Biochemist: The target is an ATP-dependent zinc protease from Flavobacteriia.

Target sequence: MAKKQKVTIGRVDEINLPEFGLESLSSKIDTGAALSAIHCHSIKVVEKDGHEELWFKLLDKKHPGYQNKYYKTTDFRERKIRNSFGQEQMRYSITTNVNVFGMTFPCEFTLADRDKMNYPCLIGRNMLKGRFIVDVTKKNLSVKKEN

Starting minibinder: MEEELLKELKELLKEFGPDMHYAAGAEVFIKAPDEFAEEVARFYVERGKRYGEKHGKLDPEYEKKLERALELMLELIRRRREQ

Structure prediction before any mutation:
Amino acid sequence: MAKKQKVTIGRVDEINLPEFGLESLSSKIDTGAALSAIHCHSIKVVEKDGHEELWFKLLDKKHPGYQNKYYKTTDFRERKIRNSFGQEQMRYSITTNVNVFGMTFPCEFTLADRDKMNYPCLIGRNMLKGRFIVDVTKKNLSVKKEN
Amino acid sequence: MEEELLKELKELLKEFGPDMHYAAGAEVFIKAPDEFAEEVARFYVERGKRYGEKHGKLDPEYEKKLERALELMLELIRRRREQ
């Protein structure tokens, strides 16, 4: 029985988040990050009828996929994120389907203000594990060439 | 017909939470490659179960809806594989 082969991914690529209608989301691969992340500029928890909803706006007006609307979910988690200096911060996370390299699978993303970062999306070990081998000499391996 | 099954699925997924993008889940499932479609289907059912548990809605009627949603998605997968 042949062993399932991992796909090679470079140091950067583009992913799709079809539940949000986002295509070609520019992403940095970061093997040092435990969890993936998506840039959000407005994140809040709203109490309704004894239940919590997470309200968030994906990306911001600098990105072509920005829709300037609140997405709302009851299916979210709180995560402690530790940086390389040992500092902890709390972030909310959601799980949504990713489409990339002809694969579709659910993946957890923390929501964070990445305004000063070059990439609105960070792909961490939770997405990479079991699916990808990282070749740091490559980039945009999932992107199709069009004439 | 497949369009009627997909319509029923979209309505069921809306009952598993107030999120406006949950109806898009049916479209995500439909477009998922066959080797990933079952994992995607079970993800949406599990999301619906988590919603029901969080909001005190996990009763026999709600569980039947979860079962029906999974049944619909598996039937749709089966029909595609029979091409």
């Amino acid at each position: 029985m042949a062993k399932k082969q991992k796909v090679t991914i470079g140091r950067v690529d583009e992913i799709n988040l079809p539940e949000f209608g986002l295509e070609s989301l520019s992403s940095k691969i970061d093997t040092g990050a435990a969890l993936s992340a998506i840039h959000c500029h407005s994140i809040k928890v709203v109490e309704k009828d004894g239940h919590e909803e997470l309200w968030f706006k994906l990306l911001d007006k600098k990105h072509p996929g920005y829709q300037n609307k609140y997405y709302k979910t009851t299916d979210f988690r709180e995560r402690k994120i530790r940086n390389s200096f040992g500092q902890e911060q709390m972030r909310y996370s959601i799980t949504t389907n990713v489409n990339v390299f002809g694969m579709t699978f659910p993946c957890e993303f923390t929501l964070a203000d990445r305004d000063k970062m070059n990439y609105p999306c960070l792909i961490g070990r939770n997405m990479l594990k079991g699916r990808f081998i990282v070749d740091v000499t490559k980039k945009n391996l999932s992107v199709k060439k069009e004439n | 017909m497949e369009e009627e099954l997909l319509k029923e699925l979209k309505e069921l997924l809306k009952e598993f939470g107030p999120d406006m993008h949950y109806a898009a889940g049916a479209e995500v499932f439909i477009k998922a490659p066959d080797e990933f479609a079952e994992e995607v289907a079970r993800f949406y059912v599990e999301r619906g179960k988590r919603y029901g548990e969080k909001h005190g809605k996990l009763d026999p009627e709600y569980e039947k809806k979860l079962e029906r949603a999974l049944e619909l998605m598996l039937e749709l997968i089966r029909r595609r594989r029979e091409q």

Structural biologist: All structures and outcomes here are computed predictions, not measurements.

Biochemist: The first step mutates binder proline 33 to valine and phenylalanine 43 to glutamine. What do the originals touch?

Structural biologist: Pro33, in a loop, grazes target Gly102 and Thr104; Phe43, on helix 3, rests against target Thr95 and Pro106. Predicted affinity is far lower, with no reliable pose. Losing the ring may remove important nonpolar contact.

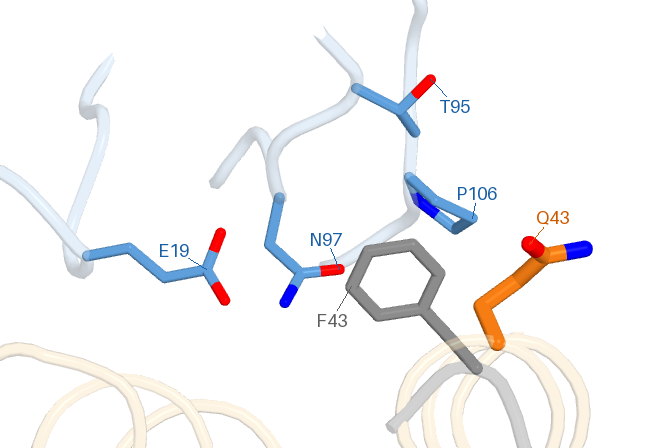
Phenylalanine 43 to glutamine near target Thr95 and Pro106, with the old side chain gray, the new orange and target residues blue. These views use one predicted model apiece and draw its polar contacts as dashes; a bond that most other predictions lack is treated as absent in the text.

Biochemist: What about histidine 21 to phenylalanine with proline 33 to lysine?

Structural biologist: His21, on helix 2, lies against target Glu19 and Phe20, while Pro33 is peripheral. The modelled interaction gets weaker. Phe21 keeps those partners and Lys33 finds none, but binder Tyr51 leaves target Thr74. The cause is unclear.

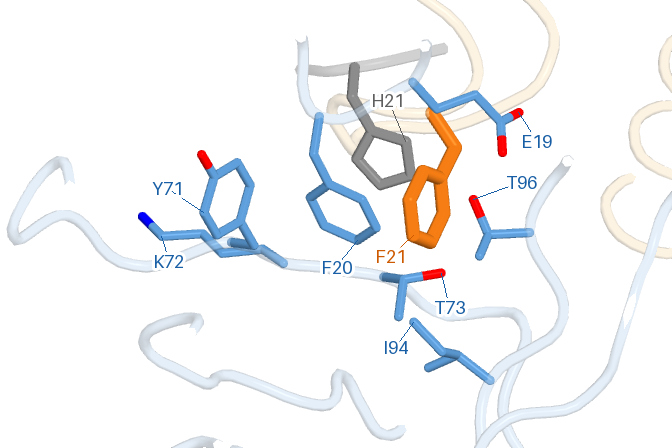
Histidine 21 to phenylalanine near target Glu19 and Phe20.

Biochemist: And methionine 20 to isoleucine with phenylalanine 43 to tyrosine?

Structural biologist: Met20, on helix 2, brushes target Lys69; Phe43 covers target Thr95 and Pro106. This is expected to be a much weaker binder. Ile20 reaches target Tyr71. Tyr43 keeps its packing and hydrogen bonds to the target's Thr95 backbone, while binder Arg47 loses its bond there, so the hydroxyl may be displacing it.

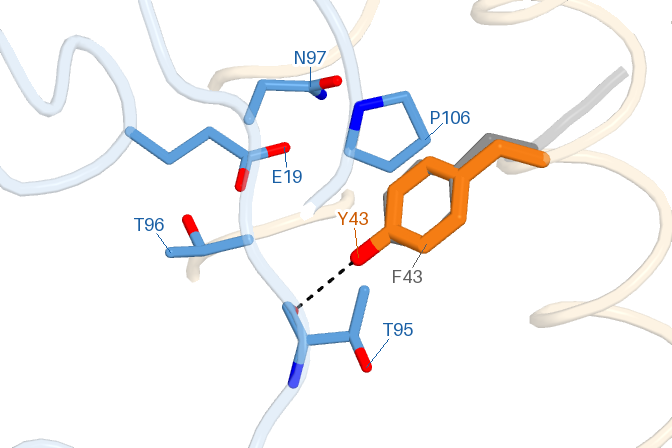
Phenylalanine 43 to tyrosine near target Thr95 and Pro106.

Biochemist: Next come proline 33 to lysine and tyrosine 44 to methionine.

Structural biologist: Pro33 sits at the rim, whereas Tyr44, on helix 3, hydrogen bonds to target Glu19 and Asn97. The pair is predicted to be deleterious. The pose shifts, Lys33 has no steady partner, and Met44 only grazes target Glu19. Methionine cannot replace the hydroxyl's bonds, which probably matters.

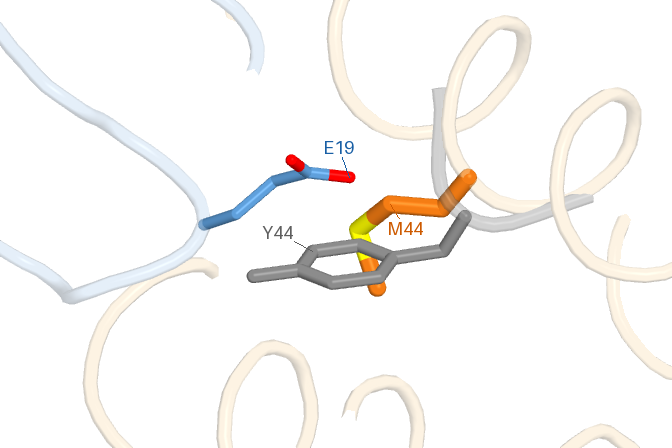
Tyrosine 44 to methionine near target Glu19, with the old binder laid onto the new pose.

Biochemist: How about histidine 21 to glutamine and histidine 55 to glutamine?

Structural biologist: His21 contacts target Glu19 and Phe20. His55, on helix 3, hydrogen bonds to target His51 and touches target Thr74. Predicted affinity is higher, making this the current lead. Gln21 has no steady contact and Gln55 simply leans on target His51, so the contacts don't explain the gain.

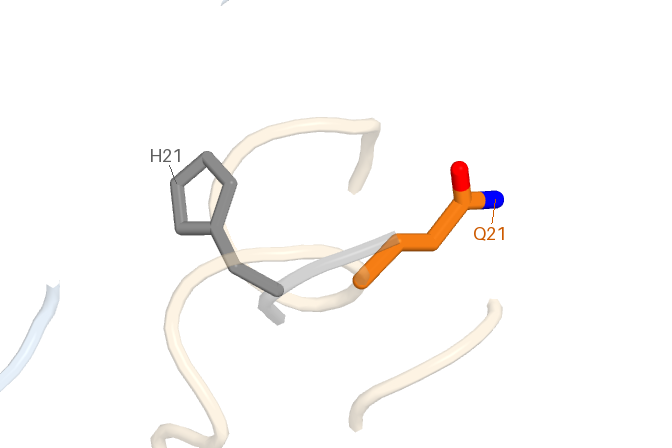
Histidine 21 to glutamine, with the old binder laid onto the new pose and no target residue close enough to draw.

Biochemist: What happens with alanine 23 to leucine and phenylalanine 43 to isoleucine?

Structural biologist: Ala23, on helix 2, has no lasting target contact; Phe43 meets target Thr95 and Pro106. The variant scores far below the current lead and has no dependable pose. A branched chain may substitute poorly for the flat ring, though Leu23 could also be responsible.

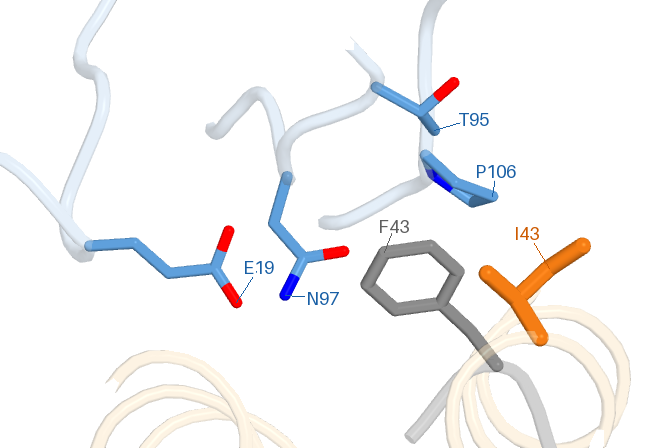
Phenylalanine 43 to isoleucine near target Thr95 and Pro106.

Biochemist: And glutamate 35 to aspartate with glutamate 39 to histidine?

Structural biologist: Glu35, in a loop, has no steady partner, and Glu39, on helix 3, lies against target Pro106. The modelled interaction gets much weaker. The binder cannot be placed confidently, so there are no contacts to explain why.

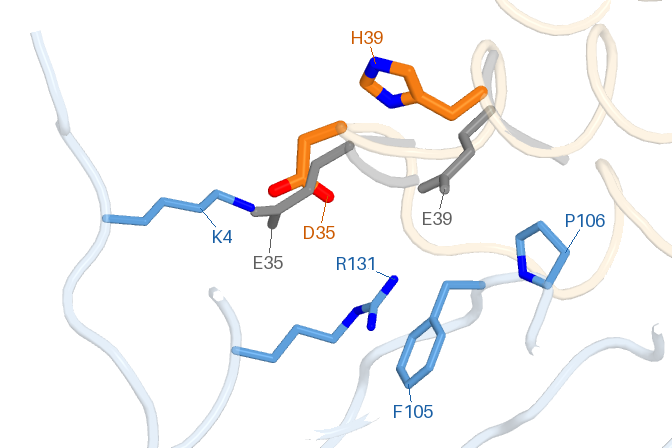
Glutamate 39 to histidine and glutamate 35 to aspartate near target Lys4 and Pro106, with the variant laid onto the earlier pose.

Biochemist: Then phenylalanine 36 to isoleucine and tyrosine 44 to glutamine?

Structural biologist: Phe36, on helix 3, covers target Met103 and Thr104, while Tyr44 bonds to target Glu19 and Asn97. Predicted affinity is much lower, again without a trustworthy pose. Removing both rings plausibly costs packing, and glutamine may be too short to replace the tyrosine's bonds.

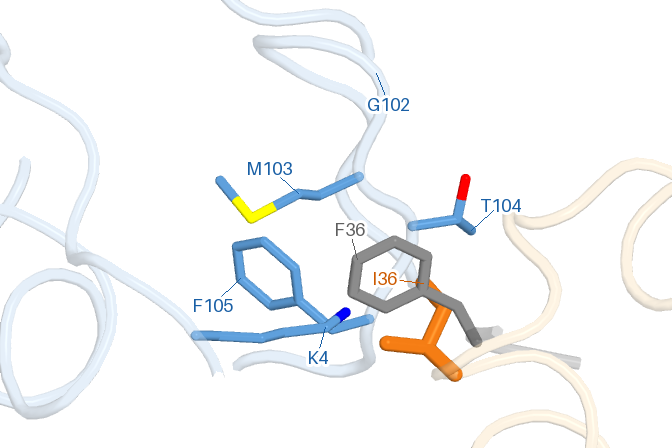
Phenylalanine 36 to isoleucine near target Met103 and Thr104, with the variant laid onto the earlier pose.

Biochemist: What about alanine 32 to lysine and phenylalanine 36 to tyrosine?

Structural biologist: Ala32, in a loop, touches target Thr104, as does Phe36, which also meets target Met103. This is expected to be a stronger binder and becomes the current lead. Lys32 has no steady contact, while Tyr36 lies against target Met103, Phe105 and Arg131. Binder Phe29 now packs against target Thr104, and binder Asp34 bonds to that residue's backbone. A ring with a polar tip may suit this partly greasy, partly charged patch, though either mutation could drive the rearrangement.

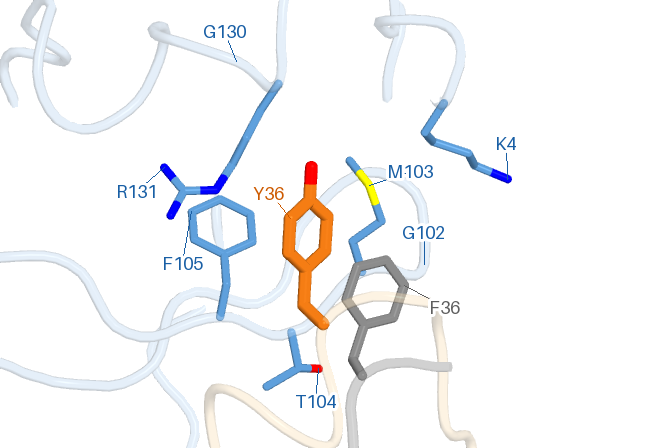
Phenylalanine 36 to tyrosine near target Met103, Phe105 and Arg131.

Biochemist: Next are arginine 47 to lysine and glutamine 55 to histidine.

Structural biologist: Arg47, on helix 3, forms salt bridges with target Glu19 and Asp75 and bonds to the target's Thr95 backbone. Gln55 touches target His51. The variant scores below the current lead. His55 adds contact with target Thr74, but Lys47 keeps only the bridge to target Asp75. Arginine's broad guanidinium group probably links partners that lysine's amine cannot span.

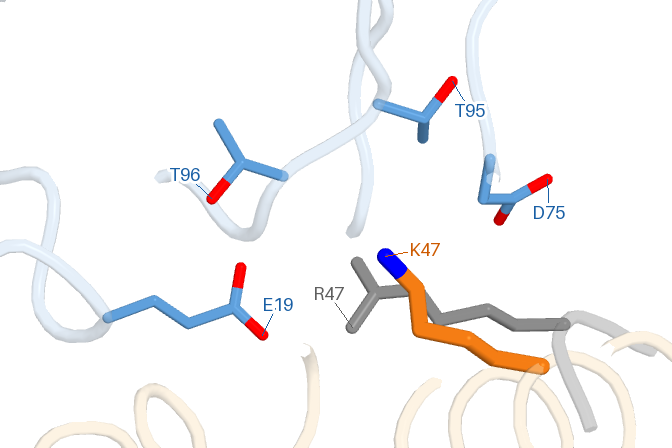
Arginine 47 to lysine near target Glu19, Asp75 and Thr95.

Biochemist: And aspartate 19 to asparagine with tyrosine 36 to glutamine?

Structural biologist: Binder Asp19, in a loop, hydrogen bonds to target Thr73; Tyr36 covers target Met103, Phe105 and Arg131. The pair is predicted to be deleterious. Asn19 bonds to the target's Lys72 backbone instead, and Gln36 only skims the surface. Neighboring binder residues lose contacts too, suggesting that the ring supports this region.

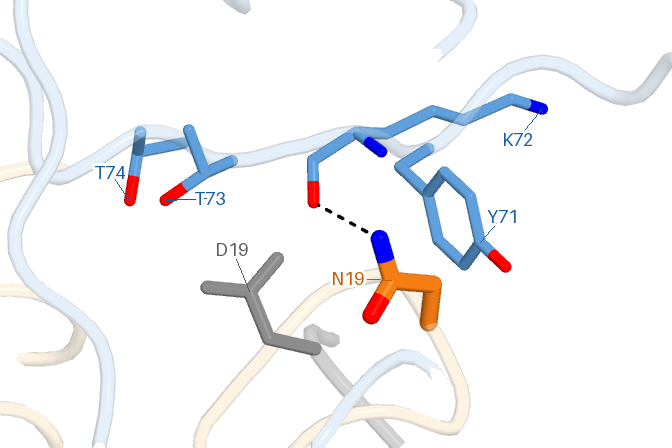
Aspartate 19 to asparagine near target Lys72 and Thr73.

Biochemist: How do valine 40 to leucine and arginine 47 to lysine fare?

Structural biologist: Val40, on helix 3, touches target Phe105, and Arg47 bridges target Glu19 and Asp75. The modelled interaction gets far weaker. Leu40 spreads across target Asn97, Thr104, Phe105 and Pro106, but Lys47 forms no salt bridge, and binder Val28 and Phe29 lose packing. The larger leucine may crowd the interface, compounding the loss of arginine.

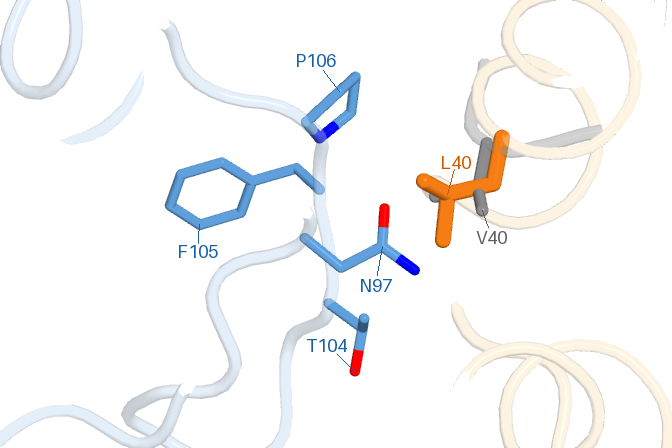
Valine 40 to leucine near target Asn97, Thr104, Phe105 and Pro106.

Biochemist: What about tyrosine 36 to tryptophan and lysine 54 to phenylalanine?

Structural biologist: Tyr36 sits against target Met103, Phe105 and Arg131; Lys54, on helix 3, bonds to the target's Thr74 backbone. Predicted affinity is far lower. Trp36 keeps the same partners. Phe54 packs against target His51 and Thr74, trading the old bond for a backbone bond with target His51, while binder Asp19 leaves target Thr73. Either bulky ring might disturb the fit.

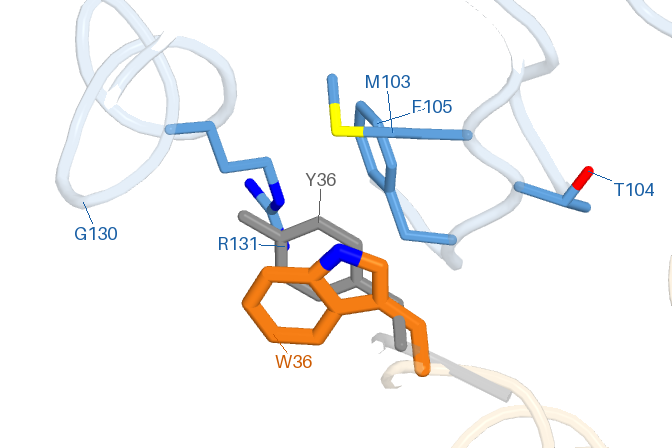
Tyrosine 36 to tryptophan near target Met103, Phe105 and Arg131.

Biochemist: And methionine 20 to isoleucine with leucine 70 to lysine?

Structural biologist: Neither Met20 nor Leu70, on helix 4, steadily touches the target in the current lead. The pair is predicted to be beneficial and is carried forward. The new residues make no steady contact either, so the effect is presumably indirect. Binder Asp19 switches from target Thr73 to the Lys72 backbone, Val40 regains target Thr104, and Arg47 loses its backbone bond. Since Ile20 is tolerated here, Tyr43 looks the likelier problem in their earlier pairing.

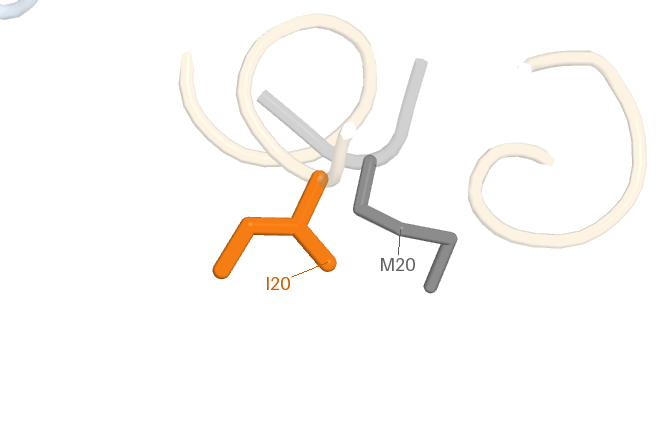
Methionine 20 to isoleucine, with no target residue close enough to draw.

Biochemist: Then glutamine 21 to threonine and tyrosine 36 to leucine?

Structural biologist: Gln21 by now rests on target Tyr71, and Tyr36 still covers target Met103, Phe105 and Arg131. This is expected to be a much weaker binder. Thr21 contacts target Glu19 and Phe20, Leu36 merely brushes target Thr104, and binder Tyr22 loses its bond to target Thr73. Leucine probably lacks the ring's reach, though threonine may contribute.

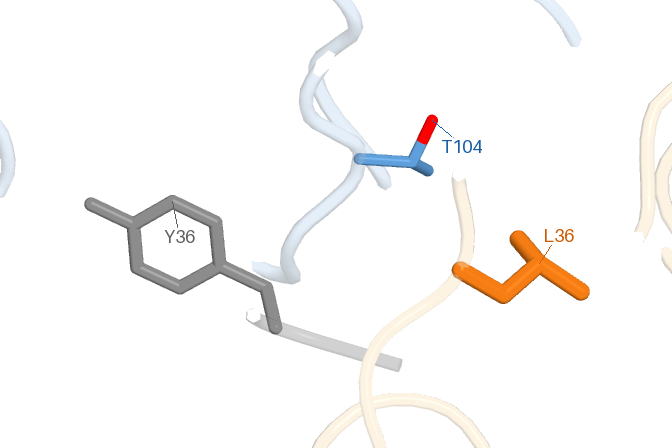
Tyrosine 36 to leucine near target Thr104, with the old binder laid onto the new pose.

Biochemist: What about aspartate 19 to leucine and phenylalanine 43 to tyrosine?

Structural biologist: Asp19 bonds to the target's Lys72 backbone, and Phe43 lies on target Thr95 and Pro106. The variant scores below the current lead. Leu19 packs against target Lys72 and Thr73 without that bond, and binder Tyr22 loses its bond to target Thr73. Tyr43 again bonds to the target's Thr95 backbone. Binder Arg47 already lacks that bond, so displacement cannot be the general explanation; the hydroxyl may simply not repay its burial.

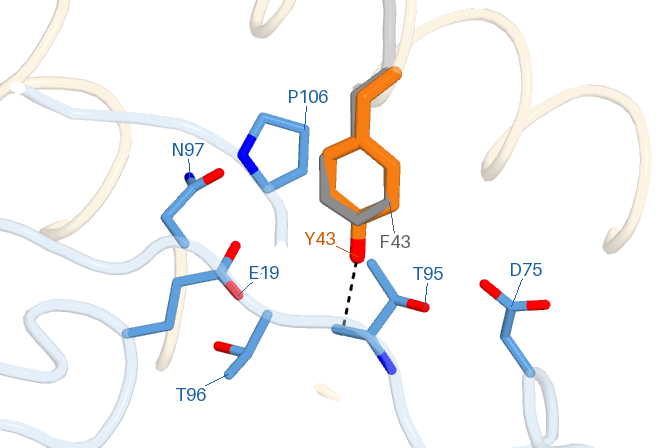
Phenylalanine 43 to tyrosine near target Thr95 and Pro106.

Biochemist: Which design is best overall?

Structural biologist: The one carrying Ile20, Gln21, Lys32, Tyr36, Gln55 and Lys70. Its predicted affinity is far higher than the starting design's, and its interface is modelled with confidence.

Final sequence: MEEELLKELKELLKEFGPDIQYAAGAEVFIKKPDEYAEEVARFYVERGKRYGEKQGKLDPEYEKKLERAKELMLELIRRRREQ

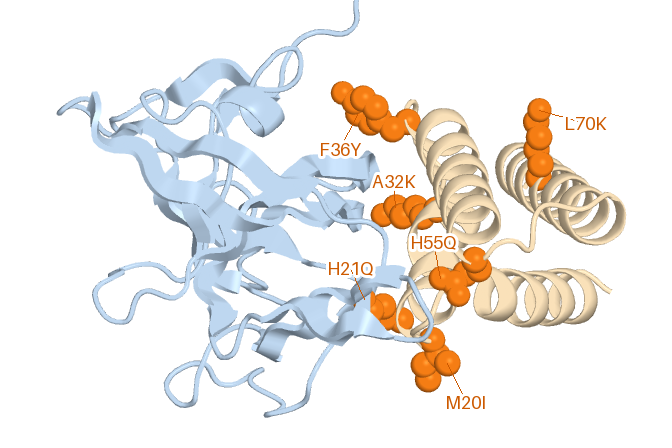
The whole final complex, with the target pale blue, the binder pale orange and side chains that differ from the start as orange spheres.

Biochemist: So what does this target want from a binder?

Structural biologist: The mutations all come in pairs, so individual preferences are inferences. The predictions favor an interface carried by binder helix 3, with phenylalanine at 43 over target Thr95 and Pro106, tyrosine at 36 against target Met103, Phe105 and Arg131, and a compact valine at 40 beside target Thr104.

For polar contacts, they favor binder Tyr44 bonding to target Glu19 and Asn97, Arg47 between target Glu19 and Asp75, and Lys54 at the target's Thr74 backbone. Binder Arg50, never varied, also forms a salt bridge with target Asp75. At the edges, the preferred binder residues are Asp19, Gln21, Glu35, Glu39 and Gln55.

They disfavor replacing Phe43, even with tyrosine, putting a nonaromatic residue at 36 or 44, and swapping Arg47 for lysine. Extra bulk at 36, 40 or 54 is also suspect, since a side chain can keep or add contacts while predicted affinity falls.